# Recognizing a mixed-charge surface on pyridoxal kinase

A protein surface that sets acidic, nonpolar and basic groups side by side poses a problem of register. A binder has to meet each kind of chemistry in the right place, and any polar group it takes out of water needs a new partner. The site studied here, on pyridoxal kinase from Lactobacillaceae, was of this kind: a helix rich in carboxylates lay beside strands and loops carrying hydrophobic side chains, hydrogen-bonding groups and an arginine.

Target sequence: MQSNVLISQDLSCAGQVSLGCALPLLGALNLAPTVLPTALLSTHTGGFGENTYLDLSKEMVSILQHWKTLSLKFSAIYLGYLGEKPLDVLQENLADVSTTETMLLIDPVMGDHGRLYRGFDQEYVEKMRCLISKADIATPNYTEAKLLLGEPLTTSPVATDDAFETAEKVQRRFNLRNIVLTGIDSGNGLISIVGCEQDGGTWMVSRSKQPGNYFGTGDLFASVLFSSLLYEKDLRSAGTIAMDFVSEAIVKTKEPHDPRFGADYGAAIPQLLKKLEIV

The starting design was a helical minibinder of 90 residues: MSEEELAELQEEAAELRARIRELAAEEEPDREEIRDLAGILGNIYQMINLAERGRRPGFDPEDFERIHEALKEQLAAAIAKAEEHARRKR

This is the structural model for those sequences.
Amino acid sequence: MQSNVLISQDLSCAGQVSLGCALPLLGALNLAPTVLPTALLSTHTGGFGENTYLDLSKEMVSILQHWKTLSLKFSAIYLGYLGEKPLDVLQENLADVSTTETMLLIDPVMGDHGRLYRGFDQEYVEKMRCLISKADIATPNYTEAKLLLGEPLTTSPVATDDAFETAEKVQRRFNLRNIVLTGIDSGNGLISIVGCEQDGGTWMVSRSKQPGNYFGTGDLFASVLFSSLLYEKDLRSAGTIAMDFVSEAIVKTKEPHDPRFGADYGAAIPQLLKKLEIV
Amino acid sequence: MSEEELAELQEEAAELRARIRELAAEEEPDREEIRDLAGILGNIYQMINLAERGRRPGFDPEDFERIHEALKEQLAAAIAKAEEHARRKR
């Protein structure tokens, strides 16, 4: 069993995003994650109307303090969606639960499709810039990369030279060891990710763009990328496995299906277990 | 695409990765040259990945043809851009 793994993001009780998909998925991969929930929501914020929201930042401080008294240190940490207050808590306390050997993966969830998500502003973007500088691996989508760089947002197709340049600029500006830039739509029927590695290695993985819009696909991607790295796949292989998992989940989602509940990722788990050589 | 053509693309991608790494390690990298080579590399990766995935059951052959034609045009444009930059440096 992989030990001392932490995941921290919100718990949306309905909708299969954030902890709602990350926790069962890592559990199925025998990773036994420790969980630090950042907020409790009745649903995610996409398409369910007005959801409830309970910020957990004060409890997060108490939890992290207790773990400090136990000298709990994590060998790997995955940070997903963070409200502003939880972000501040992690910025101030993450060192207490990590070592110099800790692999920190940060998915800087704050926008998509050329827009910041509702509730975020430029002050939040600045806080995320500070937090992401701690990451060993960052997984921004194209919009988030542009937000981090302070560059104009667009929904236009992304040429491959722009995709590589954007990934490299984020890596260099924030001294990231590795970046996986996601959501690269070149307008040619393909969706791509771009990797820029610590050793200067660069690569792209492309797949046919699947029809349909499903909530939580970014969370599925980050969860599988994180898990694949824990099973000692190199970054390109881990990115490939994560892309194929998301694609398989979408393809295997049977109609009729409410996209607010995400793709049927459970149907894709057997292939994932095989690719990770667990079975 | 033939197995031979796929193998040639894979070798070209490896050569471009190595060249980009060399250029990036120089004291004063020519970032325009690196960007141009990265553009070519990206188009080659997309062609490789399409060939590998277009063989899967359920992949629409009409989508494969359309995407393949778009990729050929994009690759030719990326190469022309890189050649223009090299010509300007002479």

All structures and outcomes described here were predicted computationally, and none was measured in an experiment. Each mutant carried one substitution and was compared with the baseline, meaning the best design up to that point.

## The central strands and the neighboring loop

Asn49Leu, in the binder's second helix, was predicted to be strongly deleterious. Asn49 had rested against Ser206 on a target strand, whereas the leucine mutant could not be placed on the target with confidence. Leucine is close to asparagine in size but has no side-chain hydrogen-bonding groups, which suggested that this spot called for a polar residue.

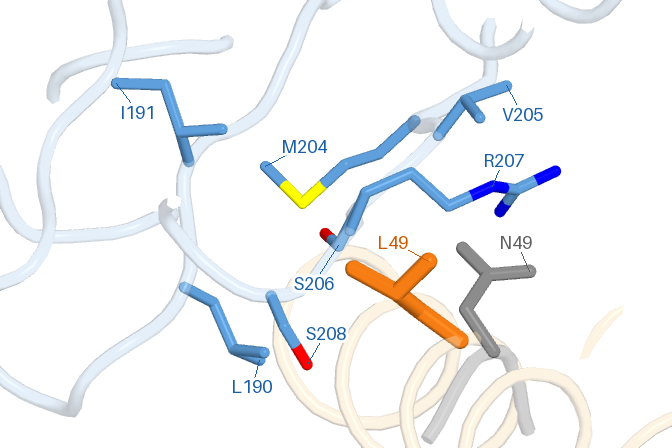
Asn49Leu is overlaid on the baseline pose near target Met204, Ser206 and Arg207, with the old side chain in gray, the new one in orange and target residues in blue. These views use one predicted model apiece and draw its polar contacts as dashes; the description keeps to bonds found in a majority of the models.

Arg66Val, in the third helix, also made the binder far less likely to bind, by the model. Arg66 had only grazed Asn188 in a target loop, yet the mutant had no reliable bound arrangement. So slight a contact did not explain the loss, although the low helix propensity of β-branched valine may have contributed.

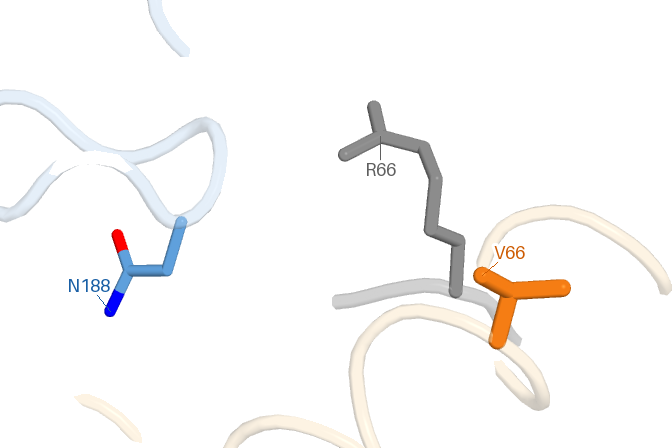
Arg66Val is overlaid on the baseline pose beside target Asn188.

The second-helix substitution Ala38Gly was predicted to be deleterious. The alanine methyl group had lain against the ring of target Phe164, and without it the binder's placement became uncertain. Glycine both removes a nonpolar contact and makes a helix more flexible, and either effect could have been responsible.

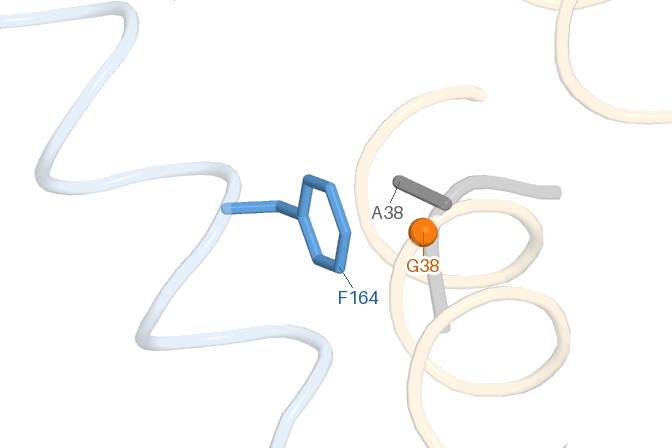
Ala38Gly is shown beside target Phe164.

One turn further along, Leu41Trp was predicted to carry a large penalty. Leu41 had made only glancing contact with target Phe164 and Thr202, and the tryptophan mutant gave no convincing complex. A lightly contacting residue need not border an empty pocket, and the indole was probably too bulky for the space.

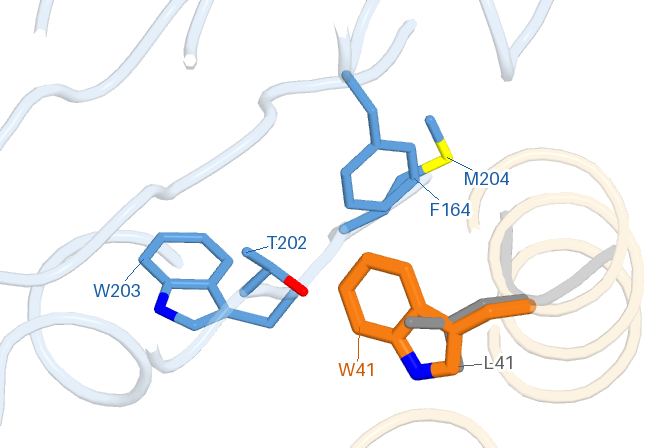
Leu41Trp is overlaid on the baseline pose among target Phe164, Thr202, Trp203 and Met204.

The Gln46Met mutant, altered in the same helix, was much less likely to bind, by the model. Gln46 had hydrogen-bonded to target Asn188 and Ser192 while lying against Leu190 and Met204. With methionine, no dependable pose emerged. Methionine offers similar length and ample nonpolar surface, so the amide's hydrogen bonds were probably what it failed to replace. The starting design remained the baseline.

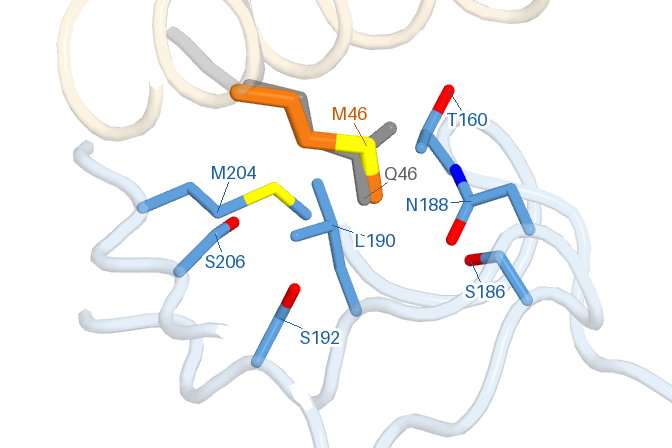
Gln46Met is shown with target Asn188, Leu190, Ser192 and Met204.

## The acidic helix and the Asp199 loop

Arg35Lys, in the second helix, was predicted to be beneficial and became the baseline. Arg35 had formed salt bridges with target Asp161 and Glu165. Lysine still lay against both, but its salt bridges went to Asp162 and Glu165. Since the charge was conserved, the gain may have come from a better fit of the compact ammonium group among the carboxylates.

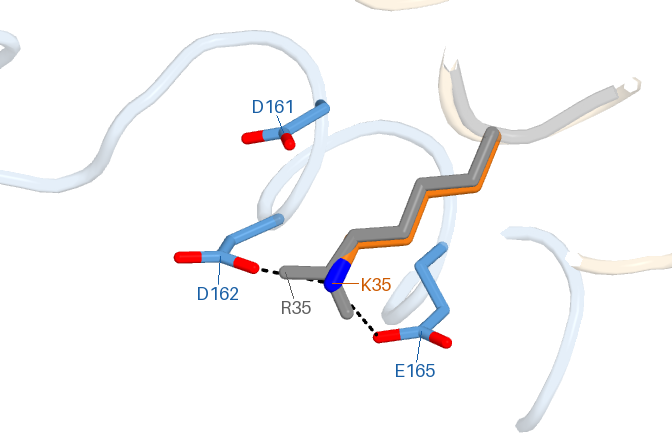
Arg35Lys is shown with target Asp161, Asp162 and Glu165.

In the first helix, Arg21Pro was predicted to be severely deleterious. Arg21 had paired with target Asp199 and touched Gly200, while the proline mutant lacked a well-defined position on the target. Proline removed the charge, but it also has no backbone NH and tends to break helices. This mutant alone could not separate the two effects.

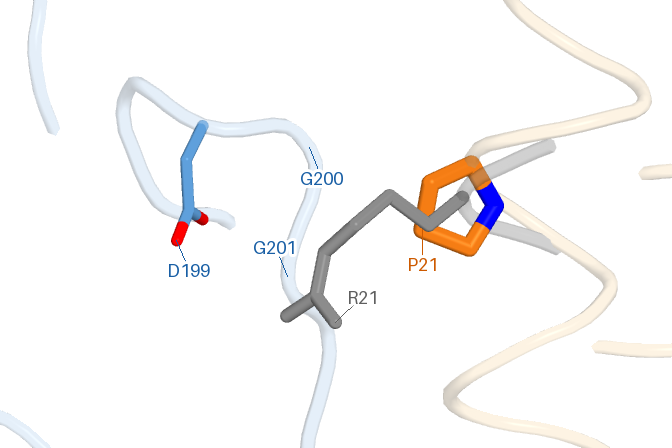
Arg21Pro is overlaid on the baseline pose near target Asp199, Gly200 and Gly201.

Lys81His, in the third helix, lowered the modelled likelihood of binding. Lys81 had formed a salt bridge with target Asp161, and histidine kept no persistent contact with the target. Being shorter and mostly uncharged at neutral pH, it was presumably a poor partner for that carboxylate. Lysine was retained.

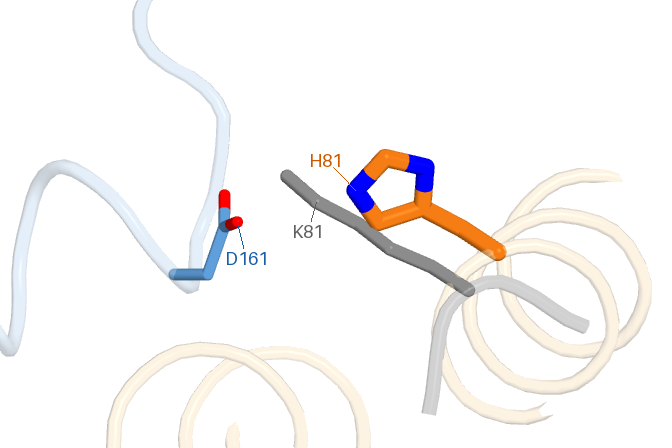
Lys81His is shown beside target Asp161.

## The two charged ends of the second helix

Arg53Leu was predicted to be strongly beneficial and joined Lys35 in the baseline. At the far end of the second helix from Lys35, binder Arg53 had lain against target Arg207, bringing two positive charges together. Leucine kept the packing without the charge, so relief of repulsion was a likely source of the gain.

Other contacts shifted as well. Binder Lys35 now packed against target Asp162, and binder Tyr45 gained a hydrogen bond to the backbone of target Thr202. Binder Arg56 came close to target Arg207, so the area was not entirely free of like charges.

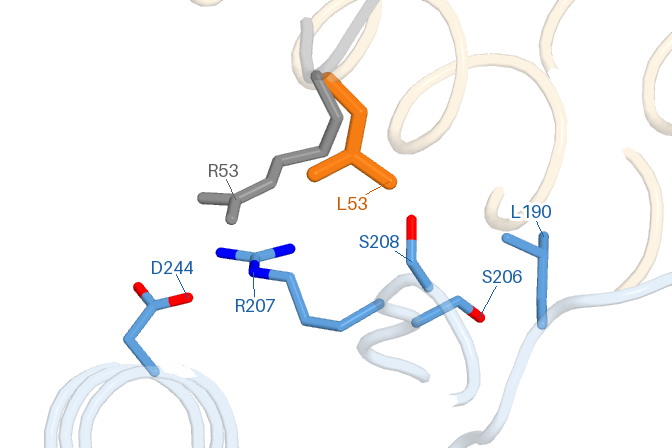
Arg53Leu is shown with target Ser206, Arg207, Ser208 and Asp244.

With Lys35Gln, the binder was far less likely to bind, by the model. Glutamine still touched target Asp161 and Glu165 and hydrogen-bonded to the latter, but the salt bridges to Asp162 and Glu165 were gone. Binder Leu71 also lost its contact with target Asn188. A neutral hydrogen-bond donor appeared to be no replacement for a cation against this acidic helix.

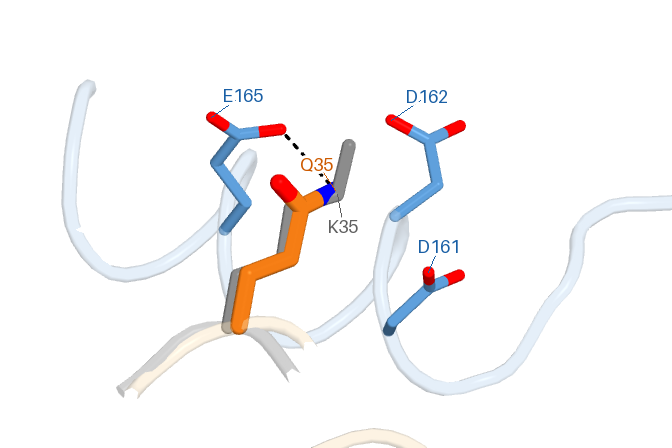
Lys35Gln is shown with target Asp161, Asp162 and Glu165.

Asn49Asp was predicted to be beneficial and was carried forward. In the baseline, Asn49 had hydrogen-bonded to target Arg207 and to the backbone of Ser206. Aspartate, of nearly the same shape, preserved the backbone bond and the packing against Ser206 while forming a salt bridge with Arg207. The new ion pair apparently outweighed the loss of a hydrogen bond between binder Asn43 and target Thr160.

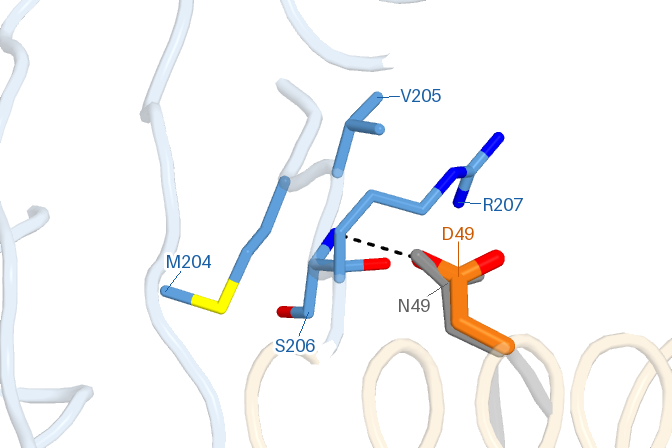
Asn49Asp is shown along the target strand from Met204 to Arg207.

Leu53Lys was predicted to be highly deleterious. Leucine had rested against target Arg207, and with lysine in its place the complex was no longer confidently modelled. Both cationic residues examined at position 53 thus fared much worse than leucine, consistent with repulsion from the target arginine.

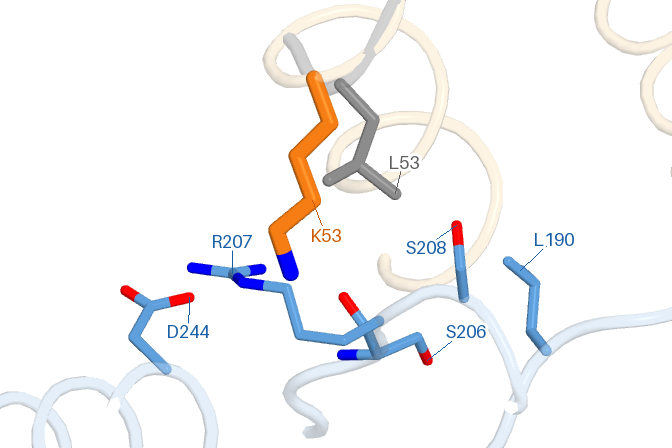
Leu53Lys is overlaid on the baseline pose near target Ser206, Arg207 and Asp244.

## Along the target from Asp199 to Arg207

Arg21Ser was predicted to be neutral, and the baseline kept its arginine. The salt bridge to target Asp199 disappeared, and serine made no lasting contact of its own. That ion pair therefore seemed dispensable, and the earlier penalty for proline was more plausibly due to distortion of the binder's first helix.

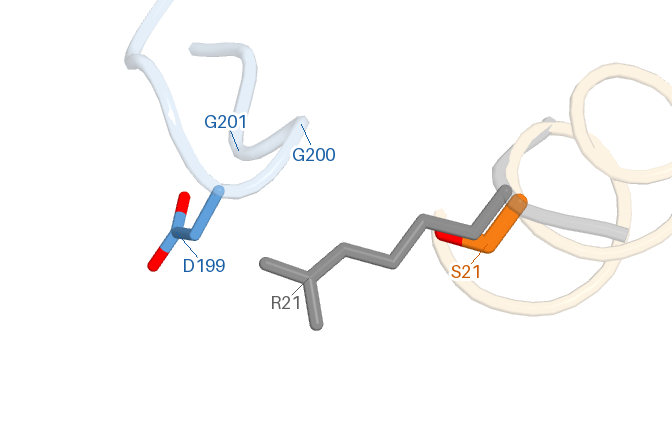
Arg21Ser is shown near target Asp199, Gly200 and Gly201.

The Asp49Ser mutant was less likely to bind, by the model. Serine maintained both the packing against target Ser206 and the hydrogen bond to its backbone, but gave up the salt bridge with Arg207. The bond from binder Asn43 to target Thr160 returned without making up the difference. Taken together, the variants at position 49 suggested that hydrogen bonding suited the site and that a negative charge added to it.

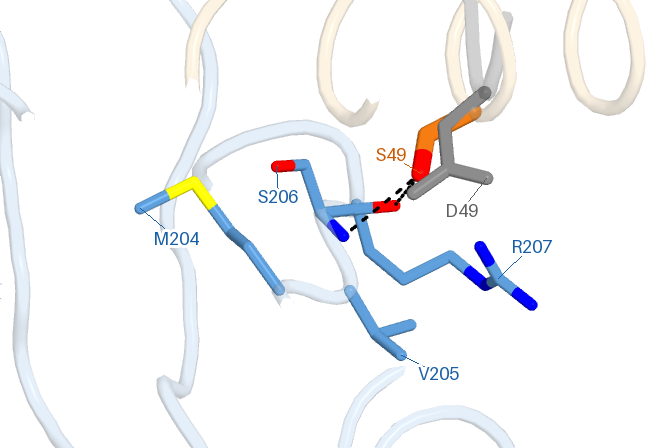
Asp49Ser is shown with target Met204, Val205, Ser206 and Arg207.

Tyr45Arg, in the middle of the second helix, left predicted binding about the same and was not adopted. Tyrosine had lain against target Trp203 and Met204 and hydrogen-bonded to the backbone of Thr202. Arginine lost these contacts and sat near the like charge of target Arg236, while binder Asn43 regained its bond to target Thr160. The contacts did not readily explain why this exchange cost so little.

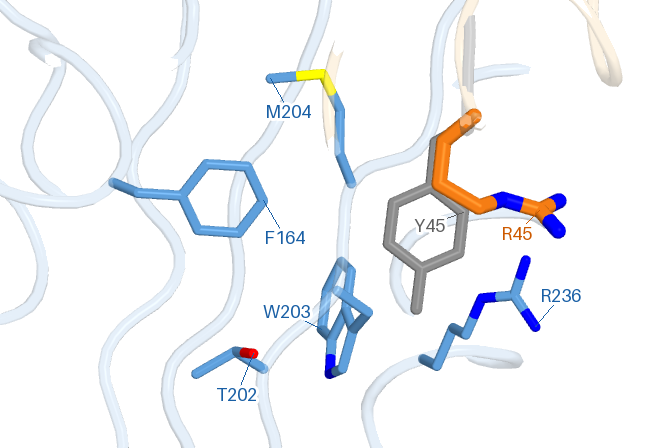
Tyr45Arg is shown with target Thr202, Trp203, Met204 and Arg236.

Tyr45Ile was likewise predicted to be neutral, so tyrosine stayed. Of the tyrosine's contacts, isoleucine kept only the one with target Met204. The bond between binder Asn43 and target Thr160 reappeared, and binder Asp49 lost its salt bridge with target Arg207. Position 45 appeared tolerant despite its many contacts, and the result cautioned against attributing the whole value of Asp49 to a single modelled ion pair.

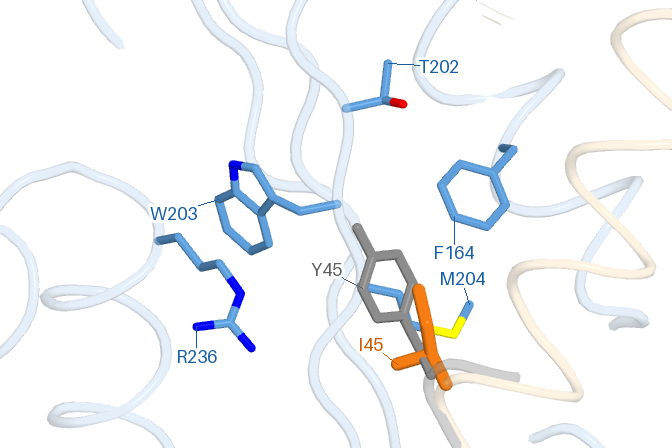
Tyr45Ile is shown with target Phe164, Thr202, Trp203 and Met204.

## The interface as a whole

The best design combined Arg35Lys, Arg53Leu and Asn49Asp. It was far more likely to bind than the starting design, by the model, and its interface was predicted with confidence.

Final sequence: MSEEELAELQEEAAELRARIRELAAEEEPDREEIKDLAGILGNIYQMIDLAELGRRPGFDPEDFERIHEALKEQLAAAIAKAEEHARRKR

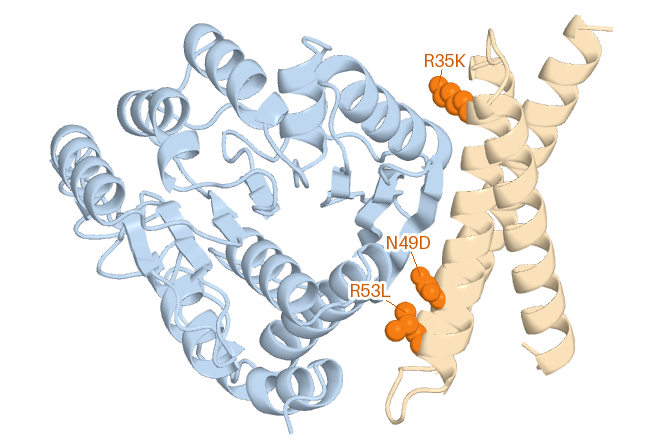
The final complex is shown with the target in pale blue, the binder in pale orange and the side chains changed by Arg35Lys, Asn49Asp and Arg53Leu as orange spheres.

The predictions favored a binder whose charges followed those of the target. Against the acidic helix, they favored cations at binder positions 35 and 81, with lysine preferred to arginine at 35. Beside target Arg207, they favored a small hydrogen-bonding anion, aspartate, at binder position 49 and a nonpolar leucine at 53.

Between these charged ends, the favored binder kept the amide of Gln46 for target Asn188 and Ser192, the methyl of Ala38 against target Phe164, and a moderately sized leucine at 41. It also kept Arg66, for reasons its contacts did not reveal. Position 45 accepted quite different side chains, and position 21 accepted serine.

The predictions disfavored a positive charge at binder position 53, loss of the charge at 35 or 81, and nonpolar replacements for the hydrogen-bonding residues at 46 and 49. They also disfavored tryptophan at 41 and residues poorly suited to helices, namely proline at 21, glycine at 38 and valine at 66.